# Mutating an antibody Fv against an acylphosphatase

The target is an acylphosphatase from Hyphomicrobiales.

Target sequence: MSTPRPVSVRLVFRGRDLGAGFAAFAAERLARYALDGRVVATGPSEVAVEAAGHPALVDMLEVGCSIGPLDAVVLDVERRDGPA

Starting Fv, numbered sequentially along each chain: VH: EVQLVESGGGLVQPGGSLRLSCAASGFTLYNAWIHWVRQAPGKGLEWVASIRSILGAISYADSVKGRFTISADTSKNTAYLQMNSLRAEDTAVYYCARSVLMYFDYWGQGTLVTVSS VL: DIQMTQSPSSLSASVGDRVTITCRASQSVDNNVAWYQQKPGKAPKLLIYSADLLESGVPSRFSGSRSGTDFTLTISSLQPEDFATYYCQQSYESPPTFGQGTKVEIK

Predicted complex (target, then binder):
């Protein structure tokens, strides 16, 4: 039981000044954590990310993107867990 | 640039064995999902096996379980498919592919395996 | 296993035609469908992922859509290089499964 089962998630970050800069920030975090995933929607007030991997690293992705880069304001995060 | 190059295909008798190789370049295989997907002549695509070395994750299609073994040598950035107890229905072009979320974004050129008496 | 059923199995079309290919999943797969193009003697090439997202480098004449468990690949104005076989694929659950293919031929 040293390695939990991978999880898959869809995360929707909502706020202000998101856009391409926030999308690039999210993509960098996916790579940093070795998560399987993509940014699947990008807008100025909403960015959606799909990811799969170790549950602790998925949680770190969610937290890191909720803080975001200095020039973005994240106001809300919606998380939907996918099939195991 | 991302490339996958398969090798090791050929003609083999039923019950025989063959090992395919997939040399990856332009990315670190250790971190990636790597798959074998096959296509029988004139037919569609069938997923065969997957590996992600960083997770120790391996899975097989039911049609090949117990006969095929996927593995990787990360120091050579190369994946392998060991095929044992080959049958006529295993005749196909075998593609090596990478995926993101099980969407196969890069494919090799394929290597032909023919299982015939 | 989730079955992906394509229609038609083949079609004939002229350069400039609008072409529509349909794929139906045997159960819900959310939006987790991809479309691939395969030319004779070549590997498949990813065109569309997540039902309607265009892969980088793919021409904008290709588009995808979803209605329930029905997925559609559309080529708005067929070009000479688009004569190929097209496959759908679900990525919703293991094993990933492909449609049987649709061959697009010159009329």

All structures and binding changes here are computed predictions, not measurements.

## 1. VL Asn32→Arg

VL Asn32 lies in CDR-L1 of the starting design, which has no reliable pose from which to read contacts. Put simply, the mutation is predicted to make this binder stick more tightly, and the candidate becomes the template, the best design so far. The arginine only grazes target Ser8 and Pro83, so its reach may help, but the contacts explain little.

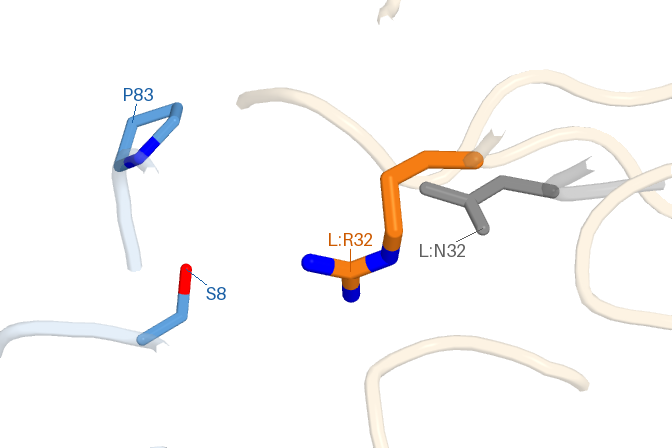
VL Asn32→Arg beside target Ser8 and Pro83, with the old side chain gray, the new one orange and target residues blue. Only one of the repeated predictions is pictured each time, with dashes for its possible hydrogen bonds; only those that persist from model to model count as bonds in the text.

## 2. VH Leu101→Ile

In CDR-H3, VH Leu101 makes a backbone hydrogen bond to target Asp36 and packs against Asp36, Gly37, Glu50, Ala51 and Ala52. Predicted target engagement is greatly reduced, and no dependable pose remains. Isoleucine branches closer to the backbone, which may fit poorly in this template.

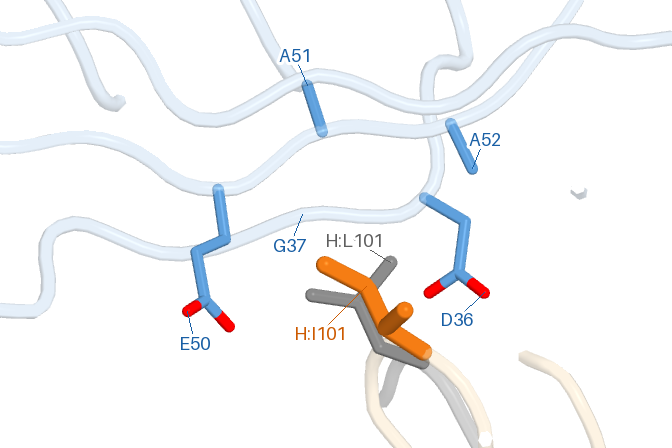
VH Leu101→Ile with target Asp36, Gly37 and Glu50 to Ala52.

## 3. VH Thr28→Asp, VH Leu101→Ile and VL Tyr49→Arg

VH Thr28 in CDR-H1 has no lasting contact, VH Leu101 sits as before, and framework VL Tyr49 rests on target Arg38 and Val40. In the modelled complex, this candidate binds far less favorably than the template. Its placement is uncertain, and the isoleucine, already costly alone, is a plausible contributor.

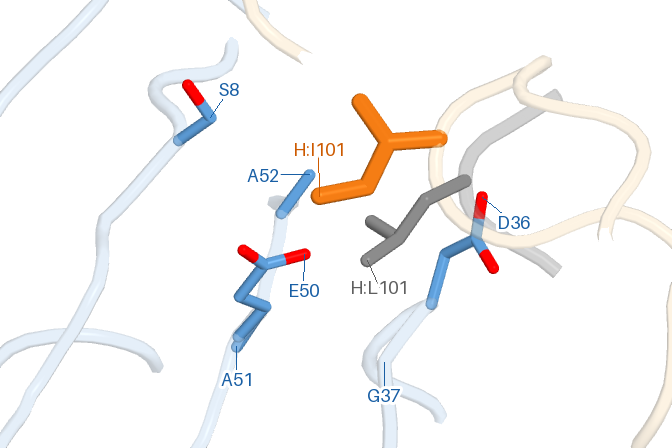
VH Leu101→Ile with target Ser8, Asp36, Gly37 and Glu50 to Ala52.

## 4. VL Tyr92→Asp

VL Tyr92 in CDR-L3 leans on target Pro83. If you make this mutation, predicted binding drops sharply. No clear pose emerges, perhaps because a small, charged side chain cannot replace an aromatic ring against proline.

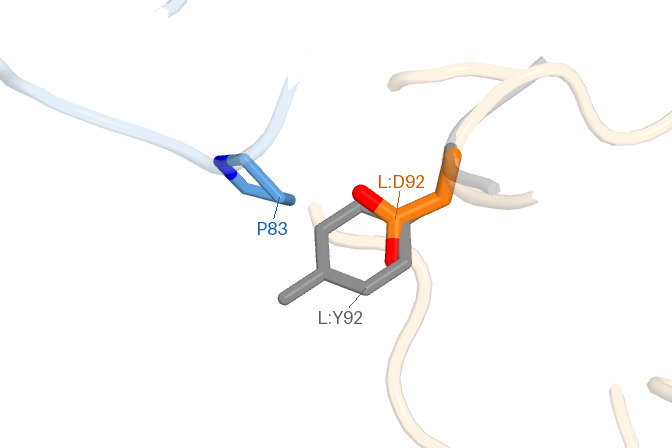
VL Tyr92→Asp, overlaid on the template's pose, with target Pro83.

## 5. VL Asn31→Ser

VL Asn31 in CDR-L1 brushes target Arg10, Glu50 and Arg80. Serine, when placed in the template, leaves predicted binding about where it was, and is not kept. It makes no persistent contact, suggesting that the asparagine contributes little.

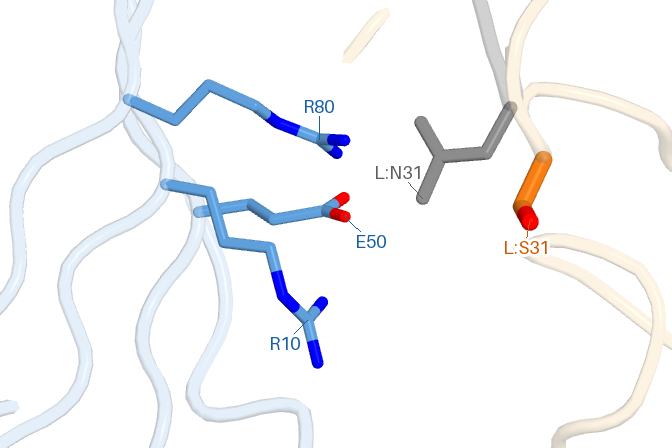
VL Asn31→Ser with target Arg10, Glu50 and Arg80.

## 6. VH Val100→Asp, VH Leu101→Asp and VL Glu55→Trp

VH Val100 packs against target Gly37 and Arg38, next to VH Leu101 on its patch around target Ala51. In CDR-L2, VL Glu55 forms a salt bridge with target Arg38. I read this combination as a large predicted loss for binding. The pose becomes unreliable, and either charging the nonpolar pair or removing the bridge could be responsible.

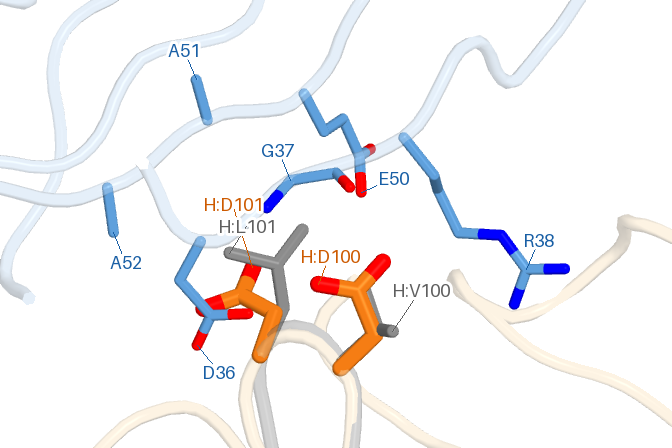
VH Val100→Asp and Leu101→Asp, overlaid on the template's pose, with target Asp36 to Arg38 and Glu50 to Ala52.

## 7. VL Asn31→Gln, VL Arg32→Val and VL Tyr92→Thr

VL Asn31 skims target Arg10, Glu50 and Arg80, VL Arg32 skims Ser8 and Pro83, and VL Tyr92 packs on Pro83. Put simply, the candidate is expected to stick far less tightly. It has no settled pose, possibly because both side chains near target Pro83 shrink, though no mutation is isolated.

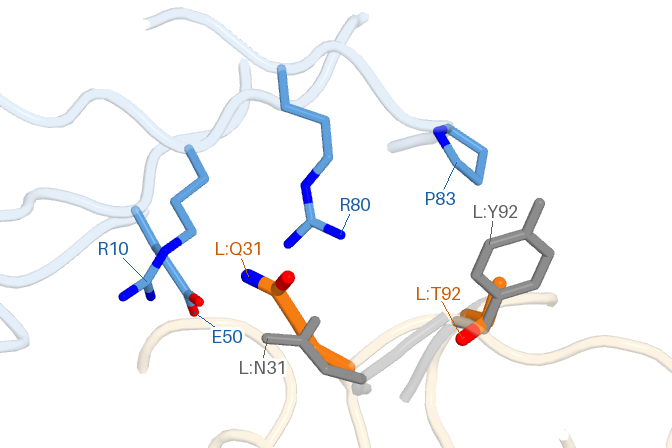
VL Asn31→Gln and Tyr92→Thr, overlaid on the template's pose, with target Arg10, Glu50, Arg80 and Pro83.

## 8. VH Leu101→Ile, VL Tyr49→Arg and VL Ser50→Phe

VH Leu101 occupies its usual patch, VL Tyr49 lies against target Arg38 and Val40, and VL Ser50 in CDR-L2 hydrogen-bonds to target Glu50. Predicted engagement improves, and this candidate becomes the template.

The pose shifts. VH Ile101 keeps the leucine's contacts except target Gly37. VL Arg49 bridges to target Glu50, despite the like charges of Arg10 and Arg38 nearby, while VL Phe50 just reaches Glu50. VH Asn31, Arg52 and Ile54 gain contacts with target Ala31, Leu35 and Ala34, respectively. VL Asp30, Leu53 and Tyr92 lose target Arg80, Val40 and Pro83.

Candidate 3 shares the isoleucine and arginine, so the phenylalanine may enable this arrangement, but those candidates also differ at VH 28.

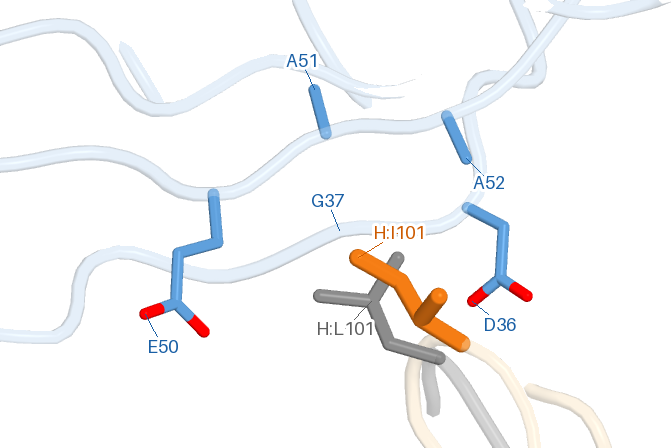
VH Leu101→Ile with target Asp36, Gly37 and Glu50 to Ala52.

## 9. VH Asp105→Asn

VH Asp105 in CDR-H3 forms a salt bridge with target Arg38. In the model, the asparagine variant binds much less favorably, without a trustworthy pose. The two side chains are similar in size, so the missing charge is the likely cause.

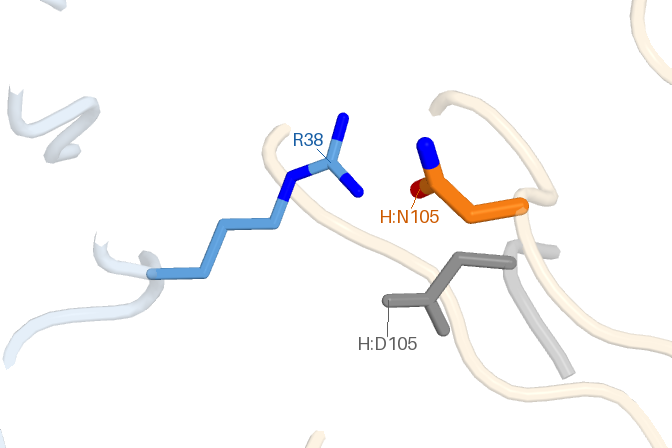
VH Asp105→Asn with target Arg38.

## 10. VH Ile101→Leu, VL Arg49→Leu and VL Phe50→Leu

VH Ile101 contacts target Asp36 and Glu50 to Ala52, while VL Arg49 pairs with Glu50 and VL Phe50 grazes it. If you make these mutations, predicted binding goes down.

The pose moves again. VH Leu101 trades target Ala52 for Gly37, VL Leu49 packs on Arg38, and VL Leu50 packs on Glu50. The VL contacts with target Arg80, Val40 and Pro83 return, but the salt bridges from VL 49 and VH Asp105 disappear, which may outweigh that recovery.

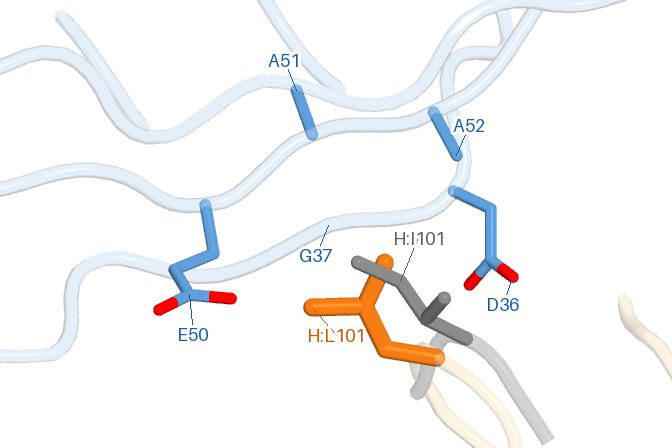
VH Ile101→Leu with target Asp36, Gly37 and Glu50 to Ala52.

## 11. VH Ser99→Asp

VH Ser99 in CDR-H3 lightly touches target Asp36. Aspartate, when placed here, shifts predicted binding very unfavorably. No firm pose survives, plausibly because the neighboring carboxylates repel.

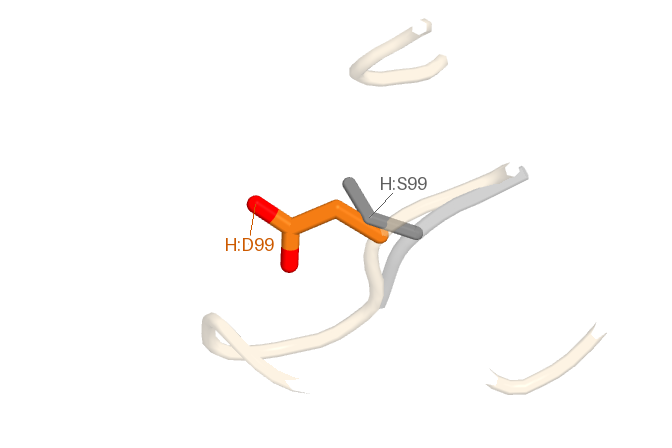
Close-up of VH Ser99→Asp, with no target residue near enough to draw.

## 12. VH Ile101→Asp

VH Ile101 makes the backbone hydrogen bond to target Asp36 and packs against it and Glu50 to Ala52. The way I see it, this mutation is a heavy predicted loss. The pose is unresolved, probably because aspartate gives up nonpolar packing and brings negative charge near two acidic residues.

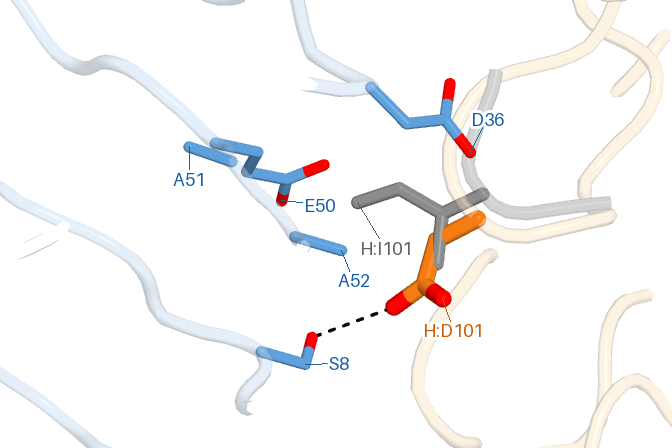
VH Ile101→Asp with target Ser8, Asp36 and Glu50 to Ala52.

## 13. VL Arg49→Tyr

VL Arg49 bridges to target Glu50 while lying near Arg10 and Arg38. Put simply, restoring tyrosine is predicted to loosen the binder's grip. Tyrosine packs against target Glu50 and hydrogen-bonds to it, but in this template the salt bridge seems worth more, even with positive neighbors.

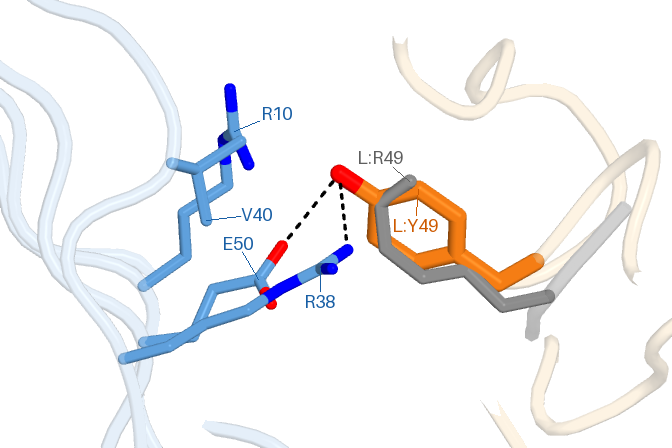
VL Arg49→Tyr with target Arg10, Arg38, Val40 and Glu50.

## 14. VL Asn31→Asp

In the current pose, VL Asn31 makes only glancing contact with target Pro83 and Ala84. Predicted engagement is greatly improved, and the candidate becomes the template.

The aspartate forms a salt bridge with target Arg10, which likely explains why it helps where neutral serine, in an earlier template, did not. VH Tyr103 also gains packing and a hydrogen bond with target Arg38, and VL Arg49 reaches Val40. VH Arg98 no longer sits near target Arg38, though VH Asn31 loses Ala31.

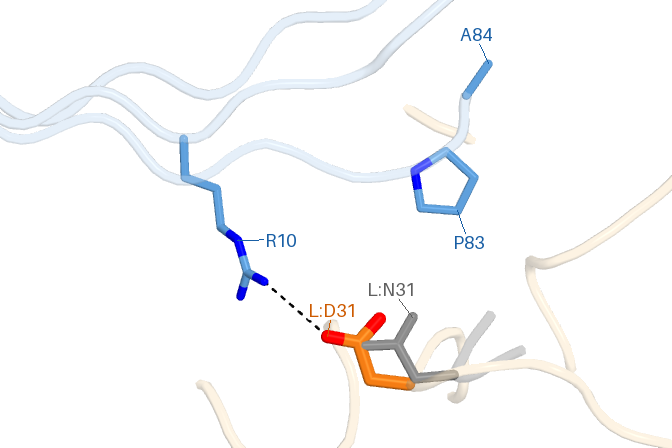
VL Asn31→Asp with target Arg10, Pro83 and Ala84.

## 15. VH Tyr103→Arg

VH Tyr103 in CDR-H3 hydrogen-bonds to target Arg38 and Glu50 and packs on Arg38. In the modelled complex, this candidate binds less favorably than the template. The arginine bridges to target Glu50, but both it and VH Arg98 now lie near Arg38. Repulsion and lost ring packing probably outweigh the new bridge.

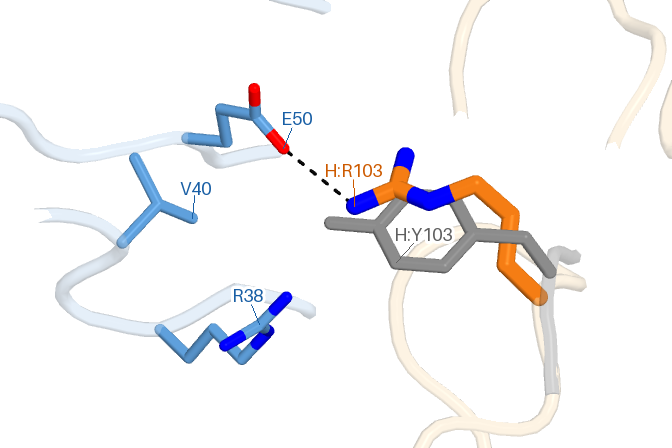
VH Tyr103→Arg with target Arg38, Val40 and Glu50.

## 16. VH Ile101→Leu

VH Ile101 retains its backbone hydrogen bond to target Asp36 and packs on Glu50 to Ala52. If you restore leucine, predicted binding falls steeply, leaving no convincing pose. This reverses the preference seen in candidate 2, so the better shape apparently depends on the surrounding residues and pose.

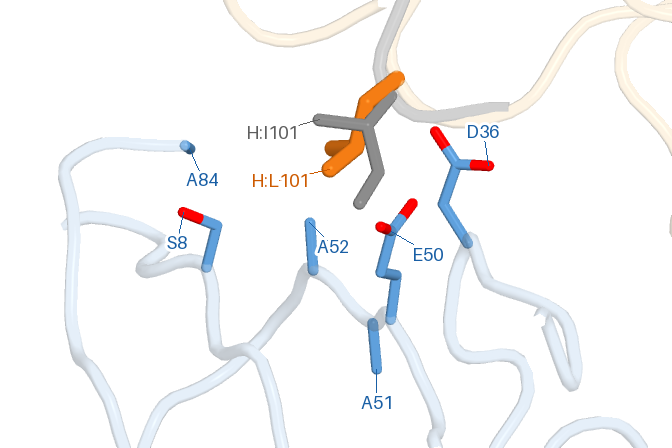
VH Ile101→Leu, overlaid on the template's pose, with target Ser8, Asp36, Glu50 to Ala52 and Ala84.

## 17. VH Thr28→Asp

VH Thr28 has no stable contact with the target. Aspartate, when placed in the template, leaves predicted binding essentially unchanged, and is not kept. It finds no steady partner either, consistent with a position outside the interface.

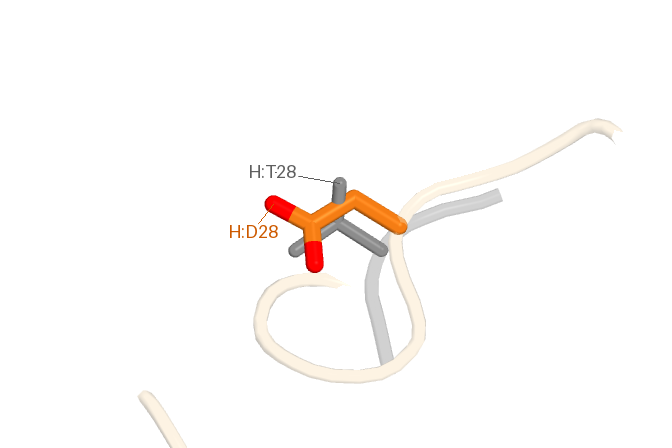
Close-up of VH Thr28→Asp, with no target residue within drawing range.

## What this target wants

Candidate 14 is the best overall, carrying VH Ile101 and VL Asp31, Arg32, Arg49 and Phe50. Its predicted binding is far better than the starting design's, with moderate confidence in the interface.

Final sequence: VH: EVQLVESGGGLVQPGGSLRLSCAASGFTLYNAWIHWVRQAPGKGLEWVASIRSILGAISYADSVKGRFTISADTSKNTAYLQMNSLRAEDTAVYYCARSVIMYFDYWGQGTLVTVSS VL: DIQMTQSPSSLSASVGDRVTITCRASQSVDDRVAWYQQKPGKAPKLLIRFADLLESGVPSRFSGSRSGTDFTLTISSLQPEDFATYYCQQSYESPPTFGQGTKVEIK

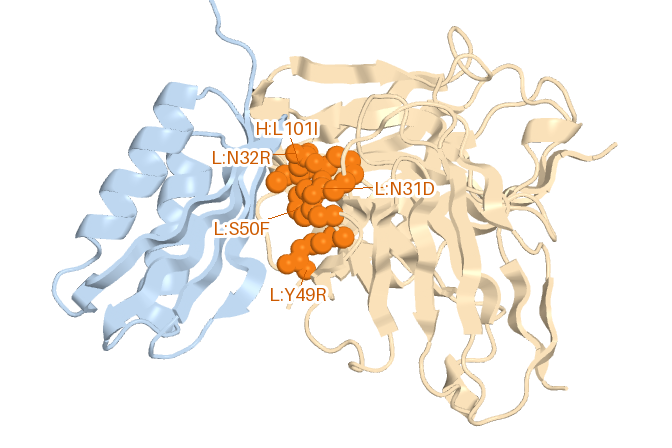
The whole final complex, with the target pale blue, the binder pale orange and side chains that differ from the start as orange spheres.

The predictions favor matched charges on the target's strands: VL Asp31 for target Arg10, VH Asp105 and VL Glu55 for Arg38, and VL Arg49 for Glu50. They also favor nonpolar packing from CDR-H3, with VH Val100 against target Gly37 and Arg38, and VH Ile101, rather than leucine in this pose, against Glu50 to Ala52. VH Tyr103 suits target Arg38 and Glu50 by offering both a ring and a hydroxyl.

Around this core, VL Phe50 and Leu53 pack on target Arg10, and VL Arg32 hydrogen-bonds to Ser8 and the Pro83 backbone. In CDR-H2, VH Arg52 hydrogen-bonds to the backbone of target Ala34 and Leu35, while VH Ile54 packs on Ala34. Several of these supporting residues are never mutated alone, so their individual worth is uncertain.

The predictions disfavor aspartate at VH 99 or 101 near target Asp36, a neutral residue replacing VH Asp105, and arginine at VH 103. Aspartate at VL 92 is also disfavored in the earlier pose, where the tyrosine rests on target Pro83. Because preferences can reverse when the pose moves, judge each mutation in the template that will carry it.